# Mutating a nanobody against ribosome-binding factor A

The target, bacterial ribosome-binding factor A: MNFEVIDAMARQRRVYKIAEQIRSTIATRLLRLSDPRINMITVTSVHLSGDLRLAKIYWTATDGKKRIDEIEDGLASATGVLKRAIGSELKMKFVPELRFYYDDTLDLQEETVKLLKKVGVLKE

The starting binder, a 113-residue nanobody: DVQLQASGGGSVQAGGSLRLSCVASQNVFGDGSPGWYRQVPGSQRERVALIIGRTIDYAGSVEGRFTISRDNAKNSIYLQMNNLKPEDSAVYYCRAVLYGPYWGQGTQVTVSS

Predicted complex (target, then binder):
């Protein structure tokens, strides 16, 4: 590998490390919140932009699709405390903007299974 | 700072159609779980149609009759309402979650028998 490729890989590893630190900080802090709308959700991944300005936080929960309204409202209310925790834990002067997304992976798998059963590929 | 403008309501006879539009002042429909809700005076606001990830969730009472869609280039979501029934009469609200939540001001739908 040449120096340009090595340098690009090092920058990408830094972004991944920060993203995992954000994921861990948020997951830990959510367990401590008393808000029943959000204290039992699971953070599945964090995708951090290369400029470190935007963190996309994917989550799931039992019956999360049915409760998505209340969970999204709770996350919006908690954004300030979550950003403060990130800033404190990671010693960041500029904490990224947080955007929360429902992780639809299981829903897509369920839709695929239903389709395969309908066309006879899978047994009931 | 983010404003949602709902429109397209009106009065129709049962069996008729309406198309609701919601335009945002910023690109807030591209992510999150945007959608449509409705409220009859004296009742709680109820979910009508939401875009959840790559799937769509409809209330059972409107499934097959209503279609939600999104146009990110126009910062808009839509609700095509077909085969309208008197029980669909309500104020319809759009909601965006990105940076939010944000709510539109509502648009009245009235379906006469």
């Amino acid at each position: 590998m040449n120096f340009e490729v090595i340098d690009a890989m090092a920058r990408q590893r830094r972004v991944y490390k920060i993203a995992e630190q954000i994921r861990s900080t948020i997951a830990t802090r959510l367990l401590r919140l008393s808000d029943p709308r959000i204290n039992m959700i699971t953070v599945t991944s964090v995708h951090l932009s290369g400029d470190l300005r935007l963190a996309k936080i994917y989550w799931t929960a039992t019956d999360g699709k049915k409760r998505i309204d209340e969970i999204e409202d709770g996350l919006a209310s908690a954004t300030g405390v979550l950003k403060r925790a990130i800033g404190s834990e990671l010693k960041m002067k500029f904490v990224p903007e947080l955007r929360f997304y429902y992780d639809d992976t299981l829903d897509l798998q369920e839709e695929t299974v239903k389709l395969l059963k309908k066309v006879g590929v899978l047994k009931e | 700072d983010v404003q949602l403008q709902a429109s397209g309501g009106g009065s129709v006879q049962a069996g008729g159609s309406l198309r609701l539009s919601c335009v945002a002042s910023q690109n807030v429909f591209g992510d999150g779980s945007p959608g449509w809700y409705r409220q009859v005076p004296g009742s709680q606001r109820e979910r009508v149609a939401l875009i959840i990830g790559r799937t769509i969730d409809y209330a059972g009472s409107v499934e097959g009759r209503f279609t939600i869609s999104r146009d990110n280039a126009k910062n808009s979501i839509y609700l095509q309402m077909n085969n309208l029934k008197p029980e669909d009469s309500a104020v319809y609200y759009c909601r965006a979650v990105l940076y939010g939540p944000y709510w539109g001001q509502g648009t009245q739908v009235t379906v006469s028998s």

The site combined a helical stretch of the target (K65 to A76), strand residues including K56, E97, R99, Y101 and Y102, and a loop and helix carrying D104, D107 and L108. In the starting model, the nanobody met it with all three CDR loops and with framework residues Y37 and R47. Numbering runs sequentially along each chain, without an antibody scheme.

Every structure and outcome here came from computer prediction, and none was measured in a lab. A script chose the mutations, and each variant was compared with the baseline, the best design up to that point.

Variant 1. S33T changed a CDR1 serine that lay against target I68 and hydrogen-bonded to target E72. With it in place, predicted binding stayed level. Threonine kept both interactions and added some packing against E72, apparently too little to matter. The baseline kept serine.

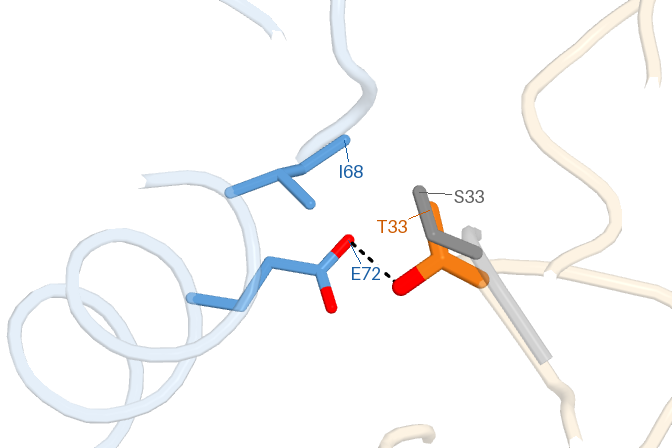
S33T beside target I68 and E72, with the old side chain gray, the new one orange and target residues blue, as in all the close-ups. In every panel, a dashed line is a polar contact in that particular model; the description keeps to bonds found in a majority of the models.

Variant 2. R54G and L98D came together. Binder R54, in CDR2, had touched target L108 and held target D104 by a salt bridge and a backbone hydrogen bond; binder L98, in CDR3, had rested on target R99. With both installed, the nanobody was predicted to be a far inferior binder, and no reliable pose emerged. Losing either the charge pair or the leucine's packing could have been responsible. Both mutations were dropped.

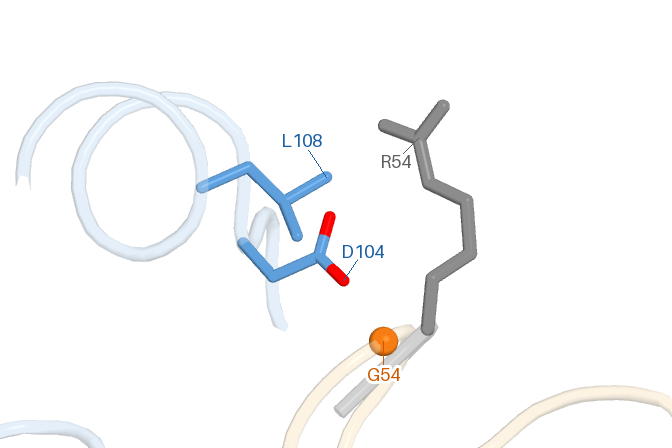
R54G with target D104 and L108.

Variant 3. D31E lengthened a CDR1 aspartate that touched and hydrogen-bonded to target Y101. Modelled in complex, the variant seemed no different as a binder. Glutamate preserved those contacts and reached target R99 for a salt bridge. Exposed charge pairs often gain little over contact with water, which may explain the tie. D31 stayed.

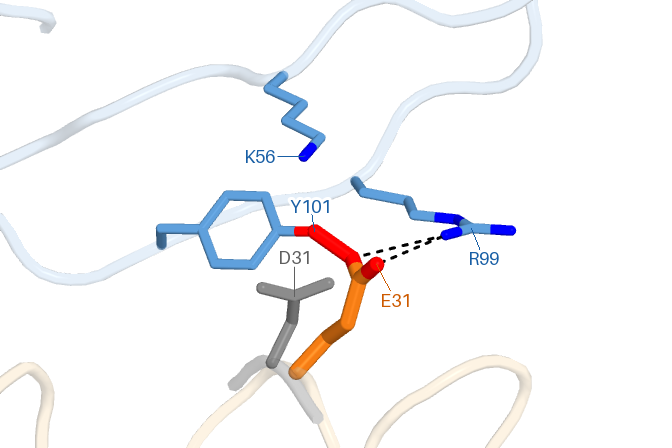
D31E with target K56, R99 and Y101.

Variant 4. D57N removed the charge from a CDR2 residue that only grazed target K65. If this mutation was made, binding was expected to be poorer. The model could not place the complex with confidence. Attraction between aspartate and lysine may have mattered, though so slight a contact hardly explained the result. D57 was retained.

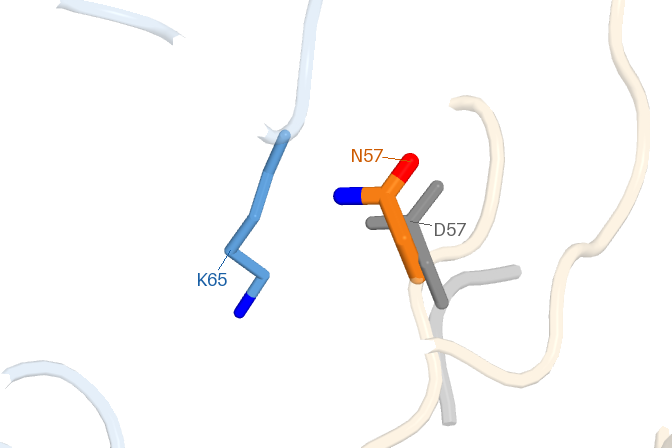
D57N near target K65.

Variant 5. S33G was paired with L98D, replacing the binder's serine at target I68 and E72 and its leucine at target R99. Against the baseline, the variant lost heavily on predicted affinity and had no dependable pose. L98D was shared with variant 2, making it a suspect, but glycine also removed a hydrogen-bonding hydroxyl. Neither was kept.

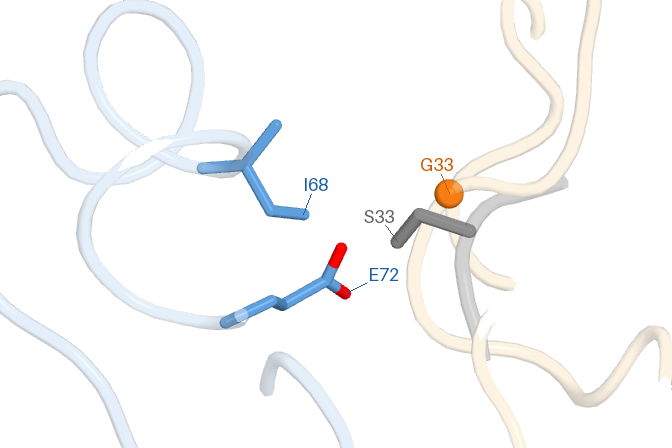
S33G with target I68 and E72, the variant laid onto the earlier design's pose.

Variant 6. T55L and Y99N were made together. Binder T55, in CDR2, had brushed target K65, D107 and L108, while binder Y99, in CDR3, had leaned on target E97 and hydrogen-bonded to target R99. Predicted affinity came out higher than the baseline's. L55 settled against target D104, D107 and L108, and N99 merely skimmed target A76. Binder R95 gained packing with target D69 but lost its salt bridge to E72, and binder P101 met target D73. Leucine's larger nonpolar surface plausibly helped, although the mutations could not be credited separately. Both entered the baseline.

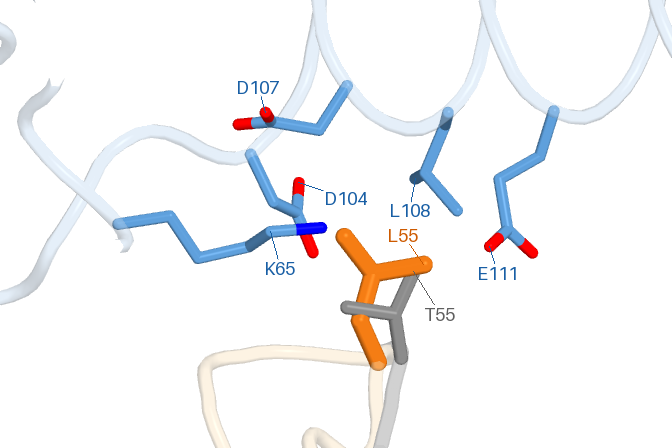
T55L with target K65, D104, D107, L108 and E111.

Variant 7. N99F put an aromatic ring where the binder's asparagine had skimmed target A76. With it in place, predicted binding fell sharply. Phenylalanine lay against target R99, while binder R54 lost its packing with target D104 and binder P101 left target D73. The ring may have shifted the nanobody without offering the polar group that asparagine and tyrosine both carry. N99 stayed.

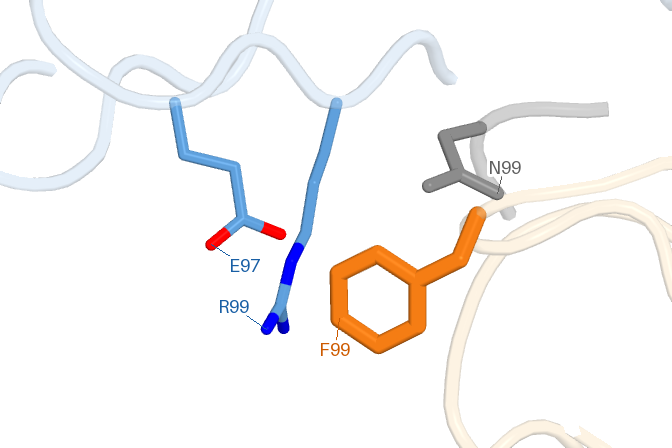
N99F with target E97 and R99.

Variant 8. G100A added a methyl group to a CDR3 glycine in marginal contact with target A76. Once it was installed, the model predicted an equivalent binder. Alanine's contact was just as faint, suggesting room for a methyl but no use for one. The baseline was unchanged.

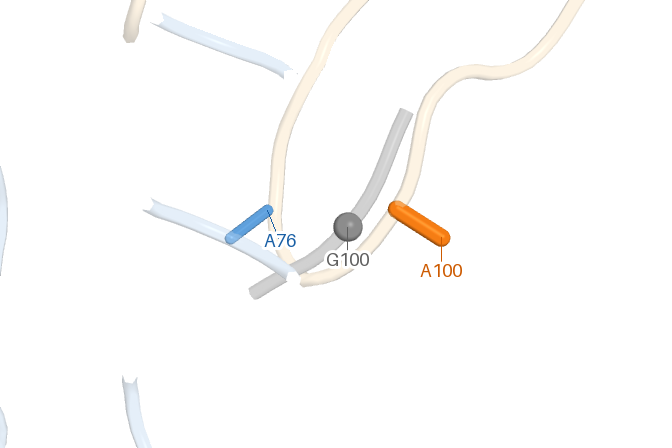
G100A near target A76.

Variant 9. P34K replaced a CDR1 proline that had no consistent contact with the target. In the modelled complex, the variant appeared to be a stronger binder. Lysine made no lasting contact either, but its surroundings changed. Binder R95 gained salt bridges to target D69 and E72, and binder N99 met target E97. Binder D31 lost its hydrogen bond to target Y101, and binder S33 lost both its packing with target I68 and a backbone hydrogen bond to E72. The benefit was presumably indirect, perhaps from freeing the backbone or adding positive charge near an acidic helix. K34 joined the baseline.

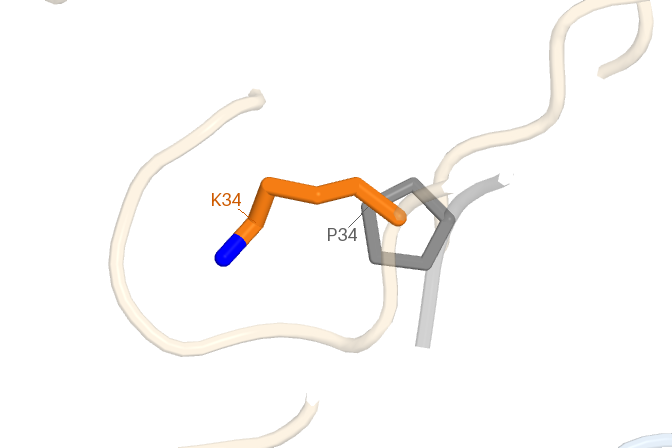
P34K, with no target residue close enough to be drawn.

Variant 10. S33T was tried on this baseline, where the serine's remaining contact was a hydrogen bond to target E72. With the mutation made, binding was expected to be better. Threonine kept that bond and fitted against target I68 and E72. Binder R47 gained a hydrogen bond to the backbone of target K66, while binder V97 left E72. The methyl group probably restored packing that had been lost with P34K, which would explain why the same mutation only tied in variant 1. T33 was carried forward.

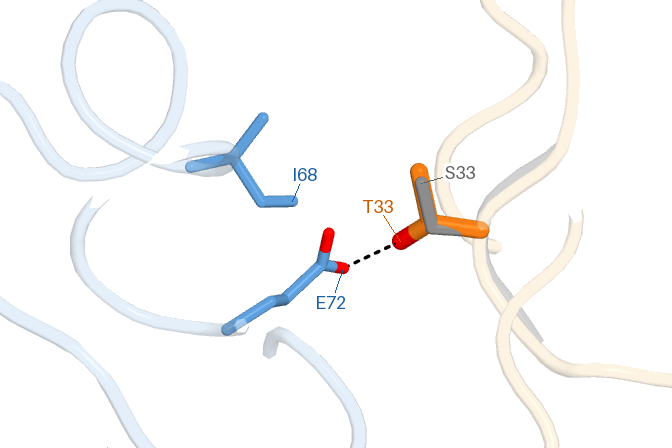
S33T with target I68 and E72.

Variant 11. L98Y and N99Y replaced the binder residues lying against target R99 and E97, respectively. Against the baseline, the variant tied on predicted affinity. Y98 touched target R99 and made a backbone hydrogen bond to it, and Y99 spread across target L54, E97 and R99. Binder D31 gained bonds to target R99 and Y101, and binder V97 returned to target E72. The extra contacts did not explain the tie, but they showed that this edge could accommodate aromatic rings. Neither mutation was adopted.

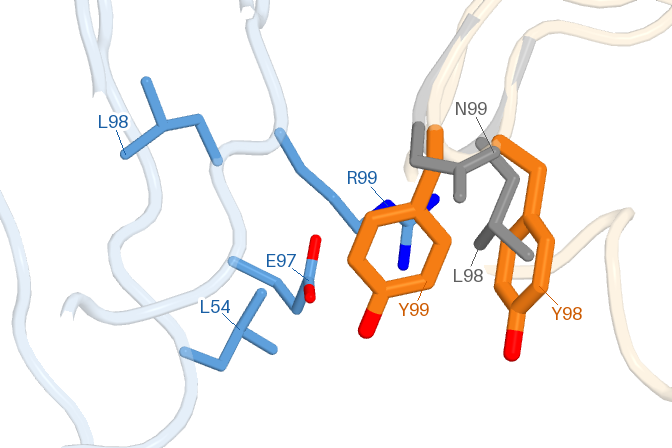
N99Y and L98Y with target L54, E97, L98 and R99.

Variant 12. L55K put a charge in place of the binder leucine nestled against target D104, D107 and L108. Predicted affinity was lower than the baseline's. Lysine reached past that patch to form a salt bridge with target E111, and binder R54 lost its packing with D104. Even among acidic neighbours, nonpolar coverage seemed worth more than a charge pair. L55 stayed.

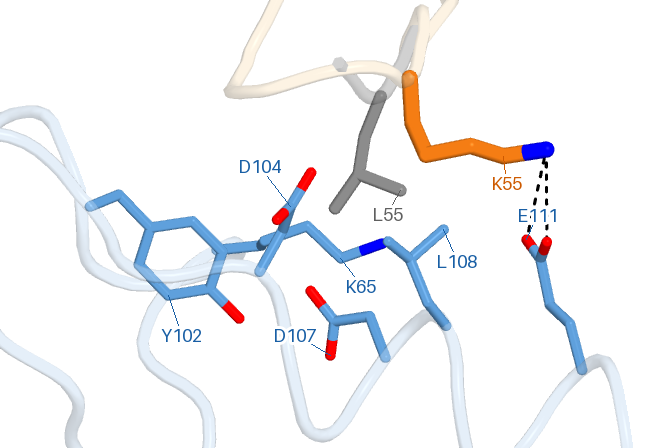
L55K with target K65, Y102, D104, D107, L108 and E111.

Variant 13. T33V and L98V changed the binder's threonine at target I68 and E72 and its leucine at target R99. With these in place, predicted binding dropped steeply, leaving no trustworthy pose. Valine resembles threonine in shape but lacks the hydroxyl, and it has less reach than leucine. Either loss could have mattered, and both mutations were discarded.

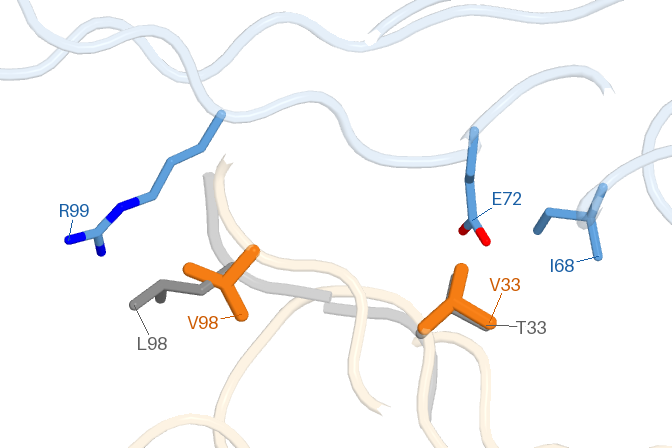
T33V and L98V with target I68, E72 and R99, the variant laid onto the earlier design's pose.

Variant 14. T33D and G100W replaced the binder threonine bonded to target E72 and the glycine bordering target A76. With the pair installed, the model predicted a much inferior binder and could not settle on a pose. Aspartate may have repelled E72, or tryptophan may have been too bulky. The baseline stood.

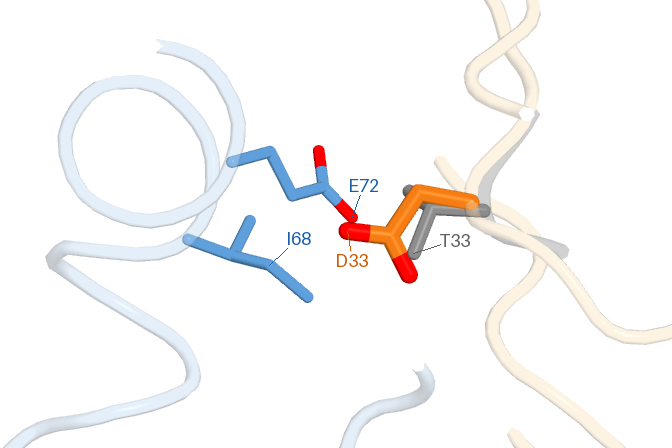
T33D with target I68 and E72, the variant laid onto the earlier design's pose.

Variant 15. L50F enlarged a CDR2 leucine that lightly touched target I68 and D69. Modelled with the target, the variant looked like a weaker binder. Phenylalanine only grazed D69, while binder R47 lost its salt bridge to D69 and its hydrogen bond to the backbone of target K66. The ring probably crowded that framework contact. L50 was retained.

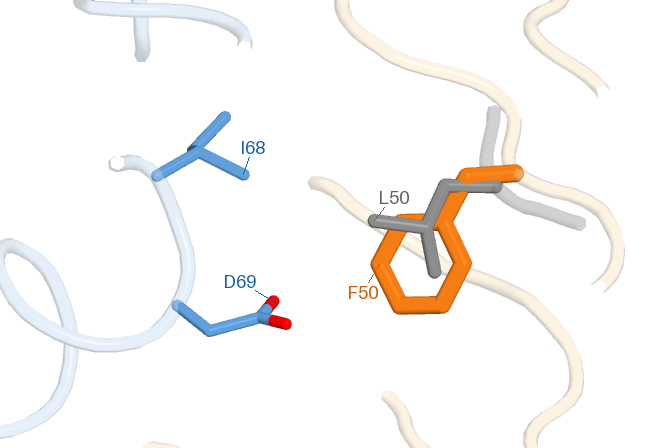
L50F with target I68 and D69.

Variant 16. D31Y came with I52L. Binder D31 had formed a salt bridge with target K56 and touched Y101, and binder I52, in CDR2, had sat against target I68 and Y102. If both were made, binding was expected to be far poorer. Y31 kept Y101 but lost the salt bridge, and L52 traded I68 for target K65. Binder D57 paired with K65, but binder R47 lost its bond to target K66 and binder L55 slipped off target D104. Lost charge and altered shape could both have contributed. Neither mutation was kept.

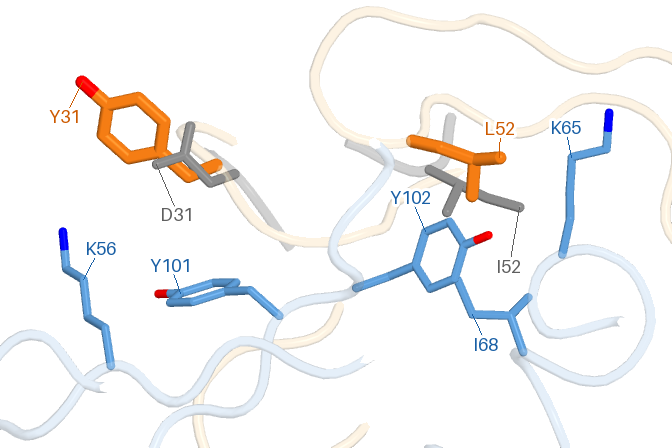
I52L and D31Y with target K56, K65, I68, Y101 and Y102.

Variant 17. T33R put a long, positive side chain in place of the binder threonine at target I68 and E72. Against the baseline, it lost badly on predicted affinity. Arginine touched I68 and formed salt bridges with target D69 and E72, and binder V97 and N99 gained contacts with target E72 and E97, respectively. However, binder R95 lost its bridge to E72 and binder I52 lost I68. The new arginine likely competed for partners that were already well served. T33 stayed.

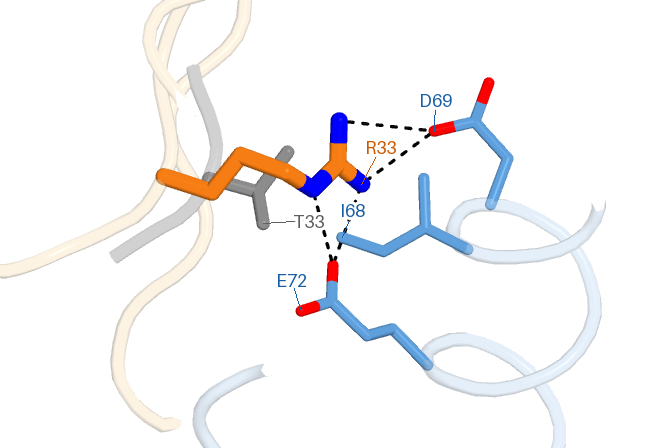
T33R with target I68, D69 and E72.

Variant 18. I52L alone moved the branch point of the binder side chain lying against target I68 and Y102. Predicted affinity was lower than the baseline's. Leucine touched target K65 and I68 but left Y102. Binder D57 again paired with K65, while binder R47 lost its salt bridge to target D69 and binder L55 lost target D104. Isoleucine's shape seemed to fit better, and the larger drop in variant 16 suggested that D31Y had added its own cost. I52 stayed.

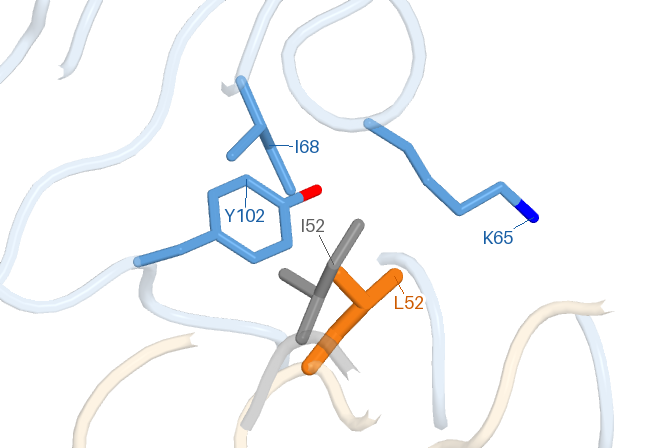
I52L with target K65, I68 and Y102.

The best design overall was variant 10, carrying S33T, P34K, T55L and Y99N. It was predicted to bind far better than the starting nanobody, with a confidently modelled interface.

Its sequence: DVQLQASGGGSVQAGGSLRLSCVASQNVFGDGTKGWYRQVPGSQRERVALIIGRLIDYAGSVEGRFTISRDNAKNSIYLQMNNLKPEDSAVYYCRAVLNGPYWGQGTQVTVSS

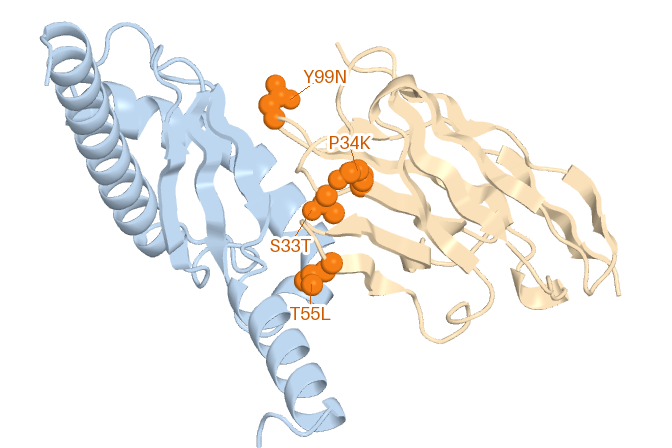
The final complex, with the target pale blue, the binder pale orange and side chains that differ from the start shown as orange spheres.

For this target, the predictions favor a binder that meets the acidic helix face with well-placed arginines: R95 at target D69, E72 and D73, and R47 at D69 and the K65 and K66 backbone, with binder Y37 also bonding to D69. Those binder positions were never mutated, so their case rests on modelled contacts. Beside them, binder position 33 suits a small hydroxyl-bearing residue, with threonine preferred once lysine replaces proline at 34.

In CDR2, the predictions favor isoleucine at 52 against target I68 and Y102, arginine at 54 against target D104, leucine at 55 across target D104, D107 and L108, and aspartate at 57. Along the target's strands, they support an acid at binder 31 and leucine with asparagine at binder 98 and 99, though a pair of tyrosines did as well.

They argue against arginine at binder 33, lysine at 55, leucine at 52, and phenylalanine at 50 or 99. Removing the hydroxyl at 33 or shortening residue 98 also looks risky, although neither was tested alone. Above all, they discourage adding a salt bridge or a ring at the expense of contacts that neighbouring residues already make.